Client: The target is a ParB/Sulfiredoxin domain-containing protein from Clostridia.

Target sequence: MELSGLKLSDIHPSQFYISLEKLRQVEKWFRPDDLSHFEPVPVKRLNGRIIFTDGHTRAFAAYRKGLAKIPLVWDEDELDWEAYQLCADACSSRGIHTISDLQDRVVDADVYQHLWNDWCDTLHEILALRRSRPSLYSDYNNNGDES

Starting antibody Fv, each chain numbered sequentially: VH: EVQLVQSGPELKKPGASVKVSCKASGYTFTDLYLNWVRQAPGQGLEWMGWINTETGEPTYADDFKGRFVFSLDTSVSTAYLQISSLKAEDTAVYYCERTILIDNWGQGTLVTVSS VL: DIQVTQSPSSLSASVGDRVTITCITSTDEKPIINWYQQKPGKVPKLLISGKNPRVPGVPSRFSGSGSGTDFTLTISSLQPEDVATYYCLQIYRDTDTFGQGTKVEIK

Structure prediction before any mutation:
Amino acid sequence: MELSGLKLSDIHPSQFYISLEKLRQVEKWFRPDDLSHFEPVPVKRLNGRIIFTDGHTRAFAAYRKGLAKIPLVWDEDELDWEAYQLCADACSSRGIHTISDLQDRVVDADVYQHLWNDWCDTLHEILALRRSRPSLYSDYNNNGDES
Amino acid sequence: EVQLVQSGPELKKPGASVKVSCKASGYTFTDLYLNWVRQAPGQGLEWMGWINTETGEPTYADDFKGRFVFSLDTSVSTAYLQISSLKAEDTAVYYCERTILIDNWGQGTLVTVSS
Amino acid sequence: DIQVTQSPSSLSASVGDRVTITCITSTDEKPIINWYQQKPGKVPKLLISGKNPRVPGVPSRFSGSGSGTDFTLTISSLQPEDVATYYCLQIYRDTDTFGQGTKVEIK
């Protein structure tokens, strides 16, 4: 599927919380009627799904304003796709399949740290101990959603 | 969906051999180590070791160095546990298991060793 | 031999009681501790991994805590469906080590 045909509802999250603080920063500049300054949100095709690799907060802000589509880009960075696949699977196990499923998962910084960042840290620790192949990619970005 | 599907129950006599299979699906088999865990009737869980699913290199817990052999067939995403020279004390449920954050256990394979 | 000591080996408590299970690790070098629940005839089920919150579908009455060598699983208000055997698992370097298990029963 080409990027121009993708809706927000076609893209699977790889993060299961939204930082309220980050969302408020996005809302200071986000204008749903003018996307000329909207940095495209990166996506990747993994195991039959198209997933967000970053930009969950921007995508969520756009969703909240009623947008069905946003500017997208294929992620061509060399990232830890095994970790991203596990994150997307973790979202699915929590009933999170689209950005709209994050509506009840906007949390303050303390909760975000405990429920998301610490989970990512534990995932990284376990992968370092139990992955069969050495990682050939850049560090997993901790799904730090950048506005 | 990740699944680990194990072979069915085995009834064996002392001195025989058994080979338990664990077929993985729903993920890239060679990404993560695969663990083997034993549970004798009425007893606790025992970690037997793991196998590197890319290289086939096994690591065995001390009590399982010897008659227990881990192997792979990556062409069919399957891991194997072979137990030779079976003893009555090998009677147990044997599990294959993947990773701890996204919990995936096989259904277990009961191996019964009796005269 | 690496040993991980779990206590108590069994306990019996009333519905609504607070239950605490302790896992003493073989190392203080920041092992990862997992907690599993196993009901009779069933496969073990992961409750908590490392410093994470409980796994999806696990009731909020289950929590994990600890540091150094002392780790604890707490059931804040024991329910009849919590009757099971509980295991801690130490993940450290190239070895996984289960505790002996704690059988939890209702009085």

Consultant: All structures and binding outcomes here are computed, with no measured affinities behind them.

Client: HC Asp31 forms a salt bridge with the target's Arg133, though it lies near the target's like-charged Glu82. What does Asp31Thr do to binding?

Consultant: It weakens predicted binding sharply, leaving no reliable pose. The salt bridge probably outweighs the repulsion. I'll mark binder residues HC or LC; unmarked contact partners are the target's.

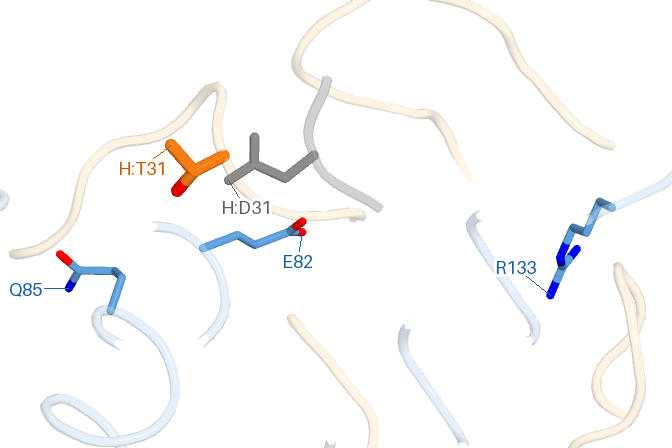
HC Asp31Thr near target Glu82, Gln85 and Arg133, with the old side chain gray, the new orange and the target blue. Here and below, any dashes link polar atoms that lie close in one sampled model; the text follows the consensus of the predictions, so the two can differ.

Client: HC Ile102 rests against Leu86 and Asp89. What's the effect of Ile102Asp?

Consultant: Positive, by prediction, so this becomes the baseline. The aspartate touches Ala90 and forms a salt bridge with Arg94, which likely rewards a negative charge here.

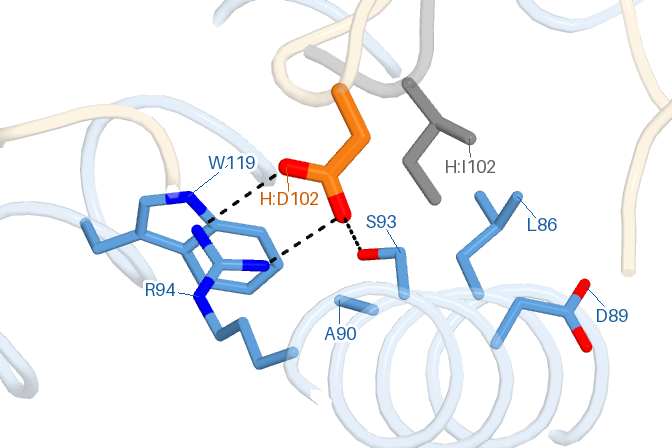
HC Ile102Asp among target Leu86, Asp89, Ala90 and Arg94.

Client: HC Gly26 grazes Asp89, and LC Arg93 has a backbone hydrogen bond with Arg130. Do HC Gly26Arg and LC Arg93Ile undermine what the baseline does well?

Consultant: Yes, predicted binding falls. The new arginine finds no lasting partner, the isoleucine meets Leu129, and the binder shifts, breaking HC Thr30's hydrogen bonds to Arg133. Either change could be responsible.

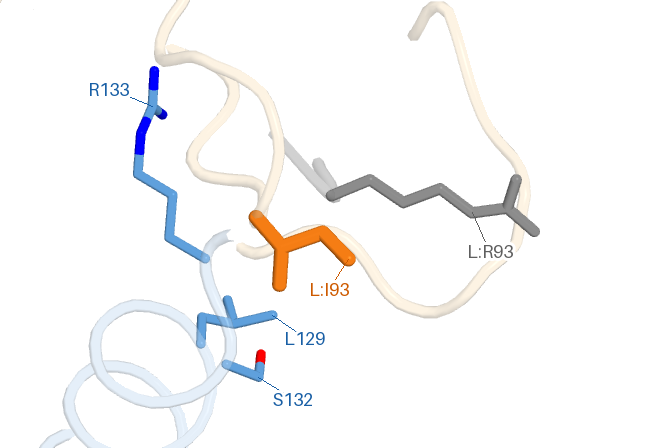
LC Arg93Ile beside target Leu129, Ser132 and Arg133.

Client: HC Tyr33 lies along Arg130 to Ser132, making backbone hydrogen bonds, and HC Glu54 pairs with Arg133. What do Tyr33Asp and Glu54Asp do?

Consultant: They greatly weaken modelled binding, and no dependable pose emerges. Losing the ring's surface or shortening the acid's reach could each explain it.

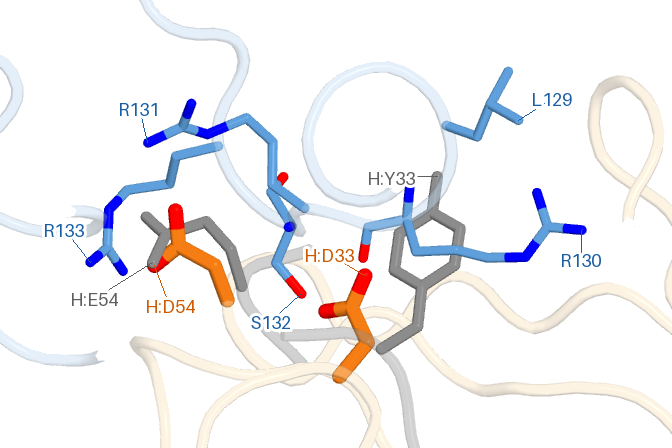
HC Tyr33Asp and Glu54Asp, overlaid on the earlier pose, near target Arg130 to Arg133.

Client: LC Pro56 leans on Arg94, and LC Arg93 still bonds to Arg130. What's the effect of Pro56Glu with Arg93His?

Consultant: Positive in the predictions, and both join the baseline. The histidine keeps the backbone bond, while the glutamate forms salt bridges with Arg94 and Arg105 and a hydrogen bond with Tyr17. An acid plausibly suits that basic patch, though neither change is tested alone.

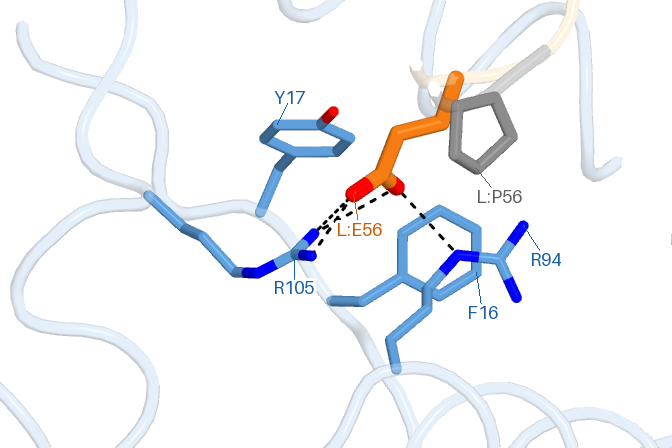
LC Pro56Glu near target Tyr17, Arg94 and Arg105, with the old binder overlaid on the new pose.

Client: HC Asp31 and HC Glu54 both pair with Arg133. Do Asp31Ser and Glu54Gly undermine the baseline?

Consultant: Yes, expected binding drops. The binder moves, the serine meets Gln85 and hydrogen-bonds to Asp89, and the glycine has no stable contact. Without these acids, the hold on Arg133 apparently slips.

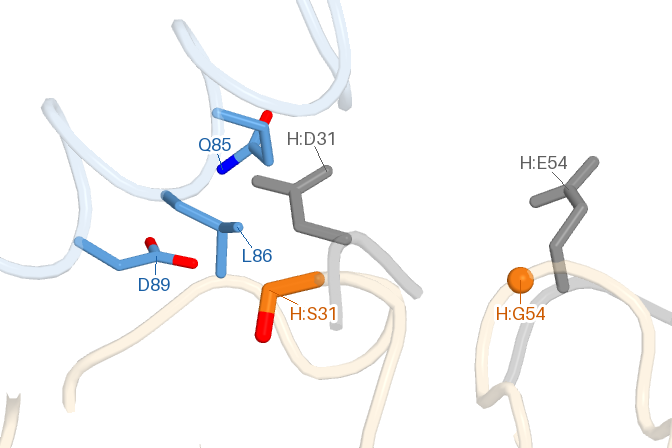
HC Asp31Ser and Glu54Gly, with target Gln85, Leu86 and Asp89 and the old binder overlaid on the new pose.

Client: LC Pro53 sits against His114, and LC Tyr92 brushes Arg130. What do Pro53Ile and Tyr92Ser do?

Consultant: They weaken predicted binding. The isoleucine contacts Asp118 and the serine gains a backbone hydrogen bond with Arg133, but HC Thr30 and HC Glu54 lose their bonds to that arginine. The trade seems unfavorable.

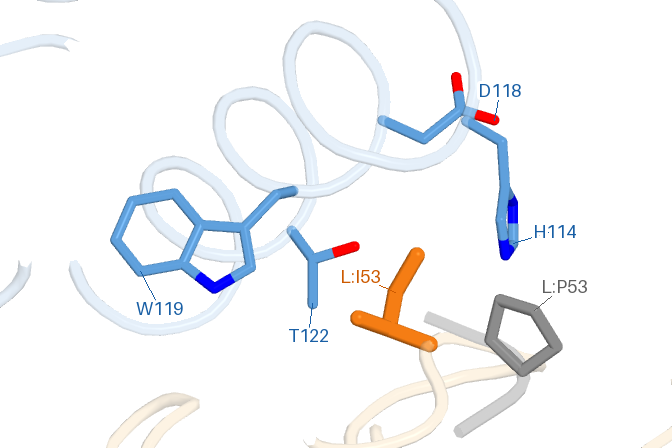
LC Pro53Ile near target His114, Asp118 and Trp119, with the old binder overlaid on the new pose.

Client: HC Thr53 hydrogen-bonds to Ser132, and LC Glu56 engages Tyr17, Arg94 and Arg105. What's the effect of HC Thr53Ile with LC Glu56Pro?

Consultant: Strongly negative, as computed, with no trustworthy pose. Both polar side chains are gone. Earlier designs tolerate that proline, which casts suspicion on losing the threonine's hydroxyl without proving it.

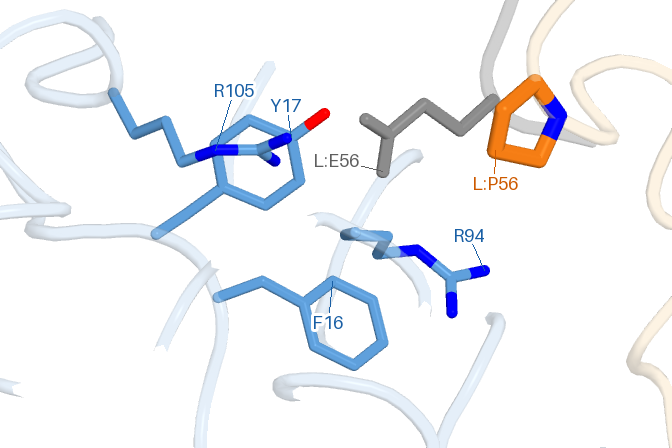
LC Glu56Pro beside target Tyr17, Arg94 and Arg105.

Client: HC Asp31 still pairs with Arg133 and shares a backbone bond with Ser132. Does Asp31Asn undermine the baseline?

Consultant: Yes, modelled binding weakens. The asparagine settles against Gln85 as the binder shifts, and HC Thr30 lets go of Arg133. Asparagine has nearly the same shape as aspartate, so charge is probably what matters.

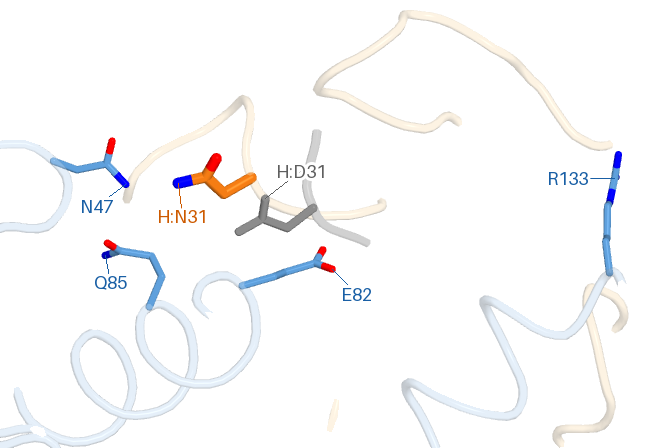
HC Asp31Asn among target Glu82, Gln85 and Arg133.

Client: HC Asp102 pairs with Arg94, while LC Glu56 bridges Arg94 and Arg105. What do HC Asp102Glu and LC Glu56Ser do?

Consultant: Nothing notable; predicted binding holds steady, and the baseline stays. The longer acid keeps its salt bridge and reaches Ala90, while the serine only rests on Arg94. One acid may suffice here, or a gain may offset a loss.

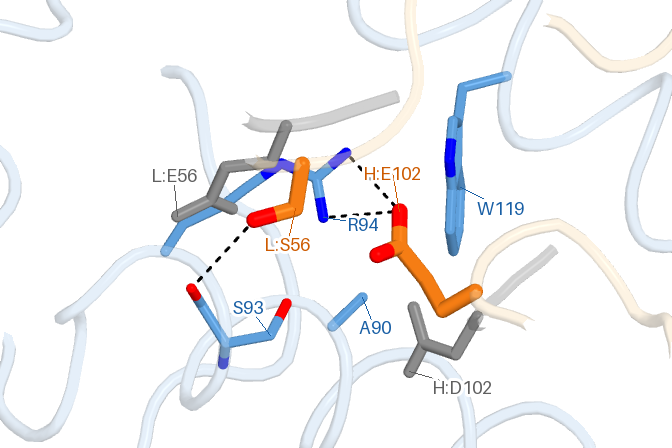
LC Glu56Ser and HC Asp102Glu near target Ala90 and Arg94, with the old binder overlaid on the new pose.

Client: HC Leu32 contacts Leu86, and LC Asn52 skims His114, Asp118, Trp119 and Thr122. What's the effect of HC Leu32Pro with LC Asn52Asp?

Consultant: Strongly negative, by prediction. The proline meets Glu82, the aspartate only grazes His114, and the binder shifts, losing HC Thr30's bonds to Arg133. Proline may distort the loop, or the new acid may be unwelcome near Asp118.

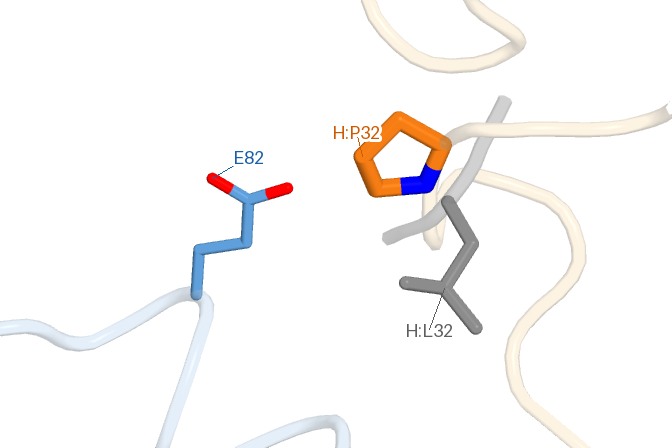
HC Leu32Pro beside target Glu82, with the old binder overlaid on the new pose.

Client: LC Pro31 has no lasting contact, and LC Asn52 still only skims the target. Do Pro31Lys and Asn52Gly undermine the baseline?

Consultant: No, they build on it in the predictions, and both are kept. The lysine brushes Leu129, and the glycine's backbone hydrogen-bonds to Thr122, perhaps because removing the side chain allows a closer approach. The credit can't be divided. The binder also shifts: HC Thr30 releases Arg133, and HC Thr28 gains Asn47 and Gln85. So releasing Arg133 isn't always costly.

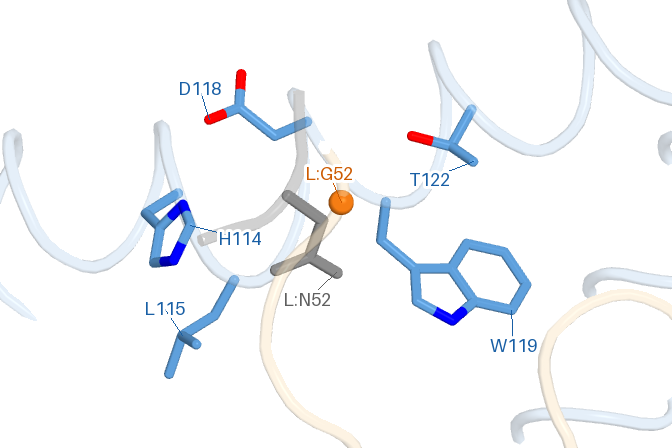
LC Asn52Gly near target Asp118, Trp119 and Thr122.

Client: LC Asp96 forms a salt bridge with Arg130. What does Asp96Asn do?

Consultant: It weakens expected binding. The asparagine holds no steady contact, and since this change comes alone, the lost charge pairing is the likely cause.

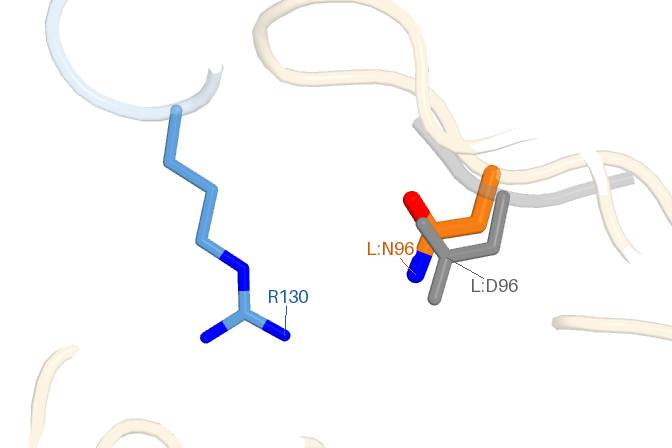
LC Asp96Asn beside target Arg130.

Client: LC Pro53 now nestles among His114, Leu115, Asp118 and Trp119, and LC Asp96 pairs with Arg130. What's the effect of Pro53Arg with Asp96Ser?

Consultant: Strongly negative, as modelled. The arginine keeps only Trp119, and the serine loses Arg130. LC Gly52's bond to Thr122 and LC Glu56's bridge to Arg105 also go, suggesting that a long side chain unsettles this loop on top of the lost charge.

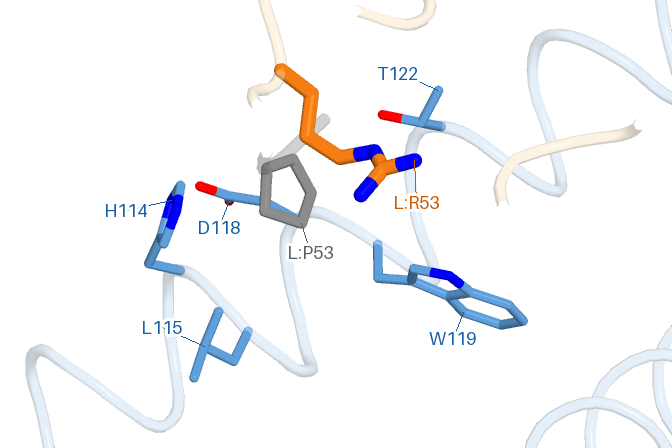
LC Pro53Arg among target His114, Leu115, Asp118 and Trp119.

Client: HC Leu101 lies against Trp119, Thr122, Leu123 and Ile126. Does Leu101Phe undermine the baseline?

Consultant: No, it keeps pace in predicted binding, and the baseline stands. The ring touches the same residues, while HC Ile100 loses Ile126. This largely hydrophobic surface seems to accept extra bulk without rewarding it.

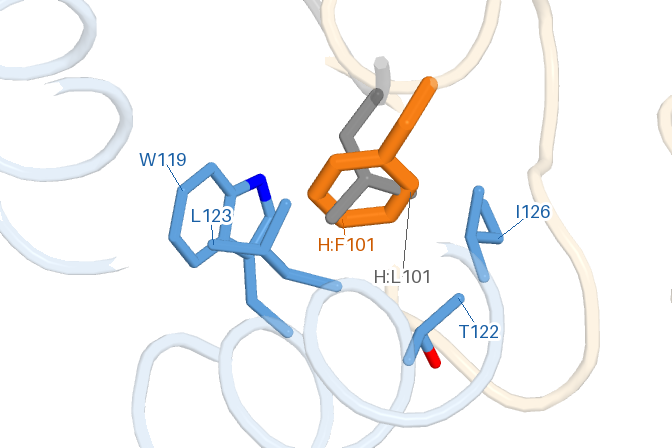
HC Leu101Phe against target Trp119, Thr122, Leu123 and Ile126.

Client: HC Tyr27 rests on Asp89, and HC Leu32 on Leu86. What do Tyr27His and Leu32Ser do?

Consultant: Nothing notable; computed binding holds steady, and neither is kept. The histidine meets Arg49, and the serine grazes Glu82 and Leu86. Neither original side chain appears essential.

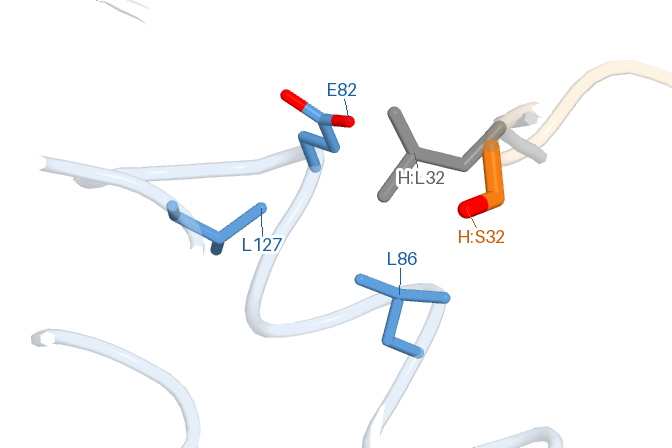
HC Leu32Ser near target Glu82, Leu86 and Leu127.

Client: Which design comes out best overall?

Consultant: The one carrying HC Ile102Asp with LC Pro31Lys, Asn52Gly, Pro56Glu and Arg93His. It is predicted to bind far better than the start, with moderate confidence in the interface.

Final sequence: VH: EVQLVQSGPELKKPGASVKVSCKASGYTFTDLYLNWVRQAPGQGLEWMGWINTETGEPTYADDFKGRFVFSLDTSVSTAYLQISSLKAEDTAVYYCERTILDDNWGQGTLVTVSS VL: DIQVTQSPSSLSASVGDRVTITCITSTDEKKIINWYQQKPGKVPKLLISGKGPRVEGVPSRFSGSGSGTDFTLTISSLQPEDVATYYCLQIYHDTDTFGQGTKVEIK

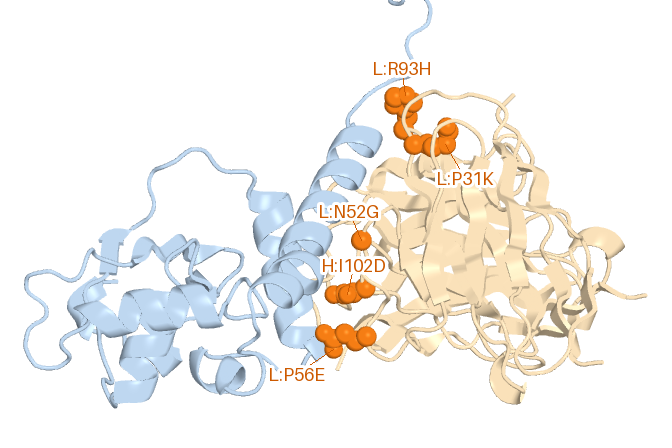
The final complex, with the target pale blue, the binder pale orange and the changed side chains as orange spheres.

Client: What does this target want from a binder?

Consultant: The predictions favor acids facing its arginines, around a hydrophobic center. The clearest cases are an acid at HC 102 for Arg94 and LC Asp96 for Arg130. LC Glu56 adds Arg105, though serine is tolerated alongside HC Glu102. In the center, HC Ile100 and leucine or phenylalanine at HC 101 cover the helix from Trp119 to Ile126.

Compact LC Gly52 and Pro53 fit against the same helix. HC Tyr33 rests on Arg130, and LC His93 ends up hydrogen-bonding to Leu129 and Ser132, although these positions are only ever changed alongside others.

The predictions disfavor neutralizing LC Asp96 or HC Asp31, though the latter is tested only in the earlier pose and finally sits near Asp89, without its salt bridge. Bulkier residues at LC 53, proline at HC 32, aspartate at HC 33 and isoleucine at HC 53 also warrant caution, but each appears only in paired changes.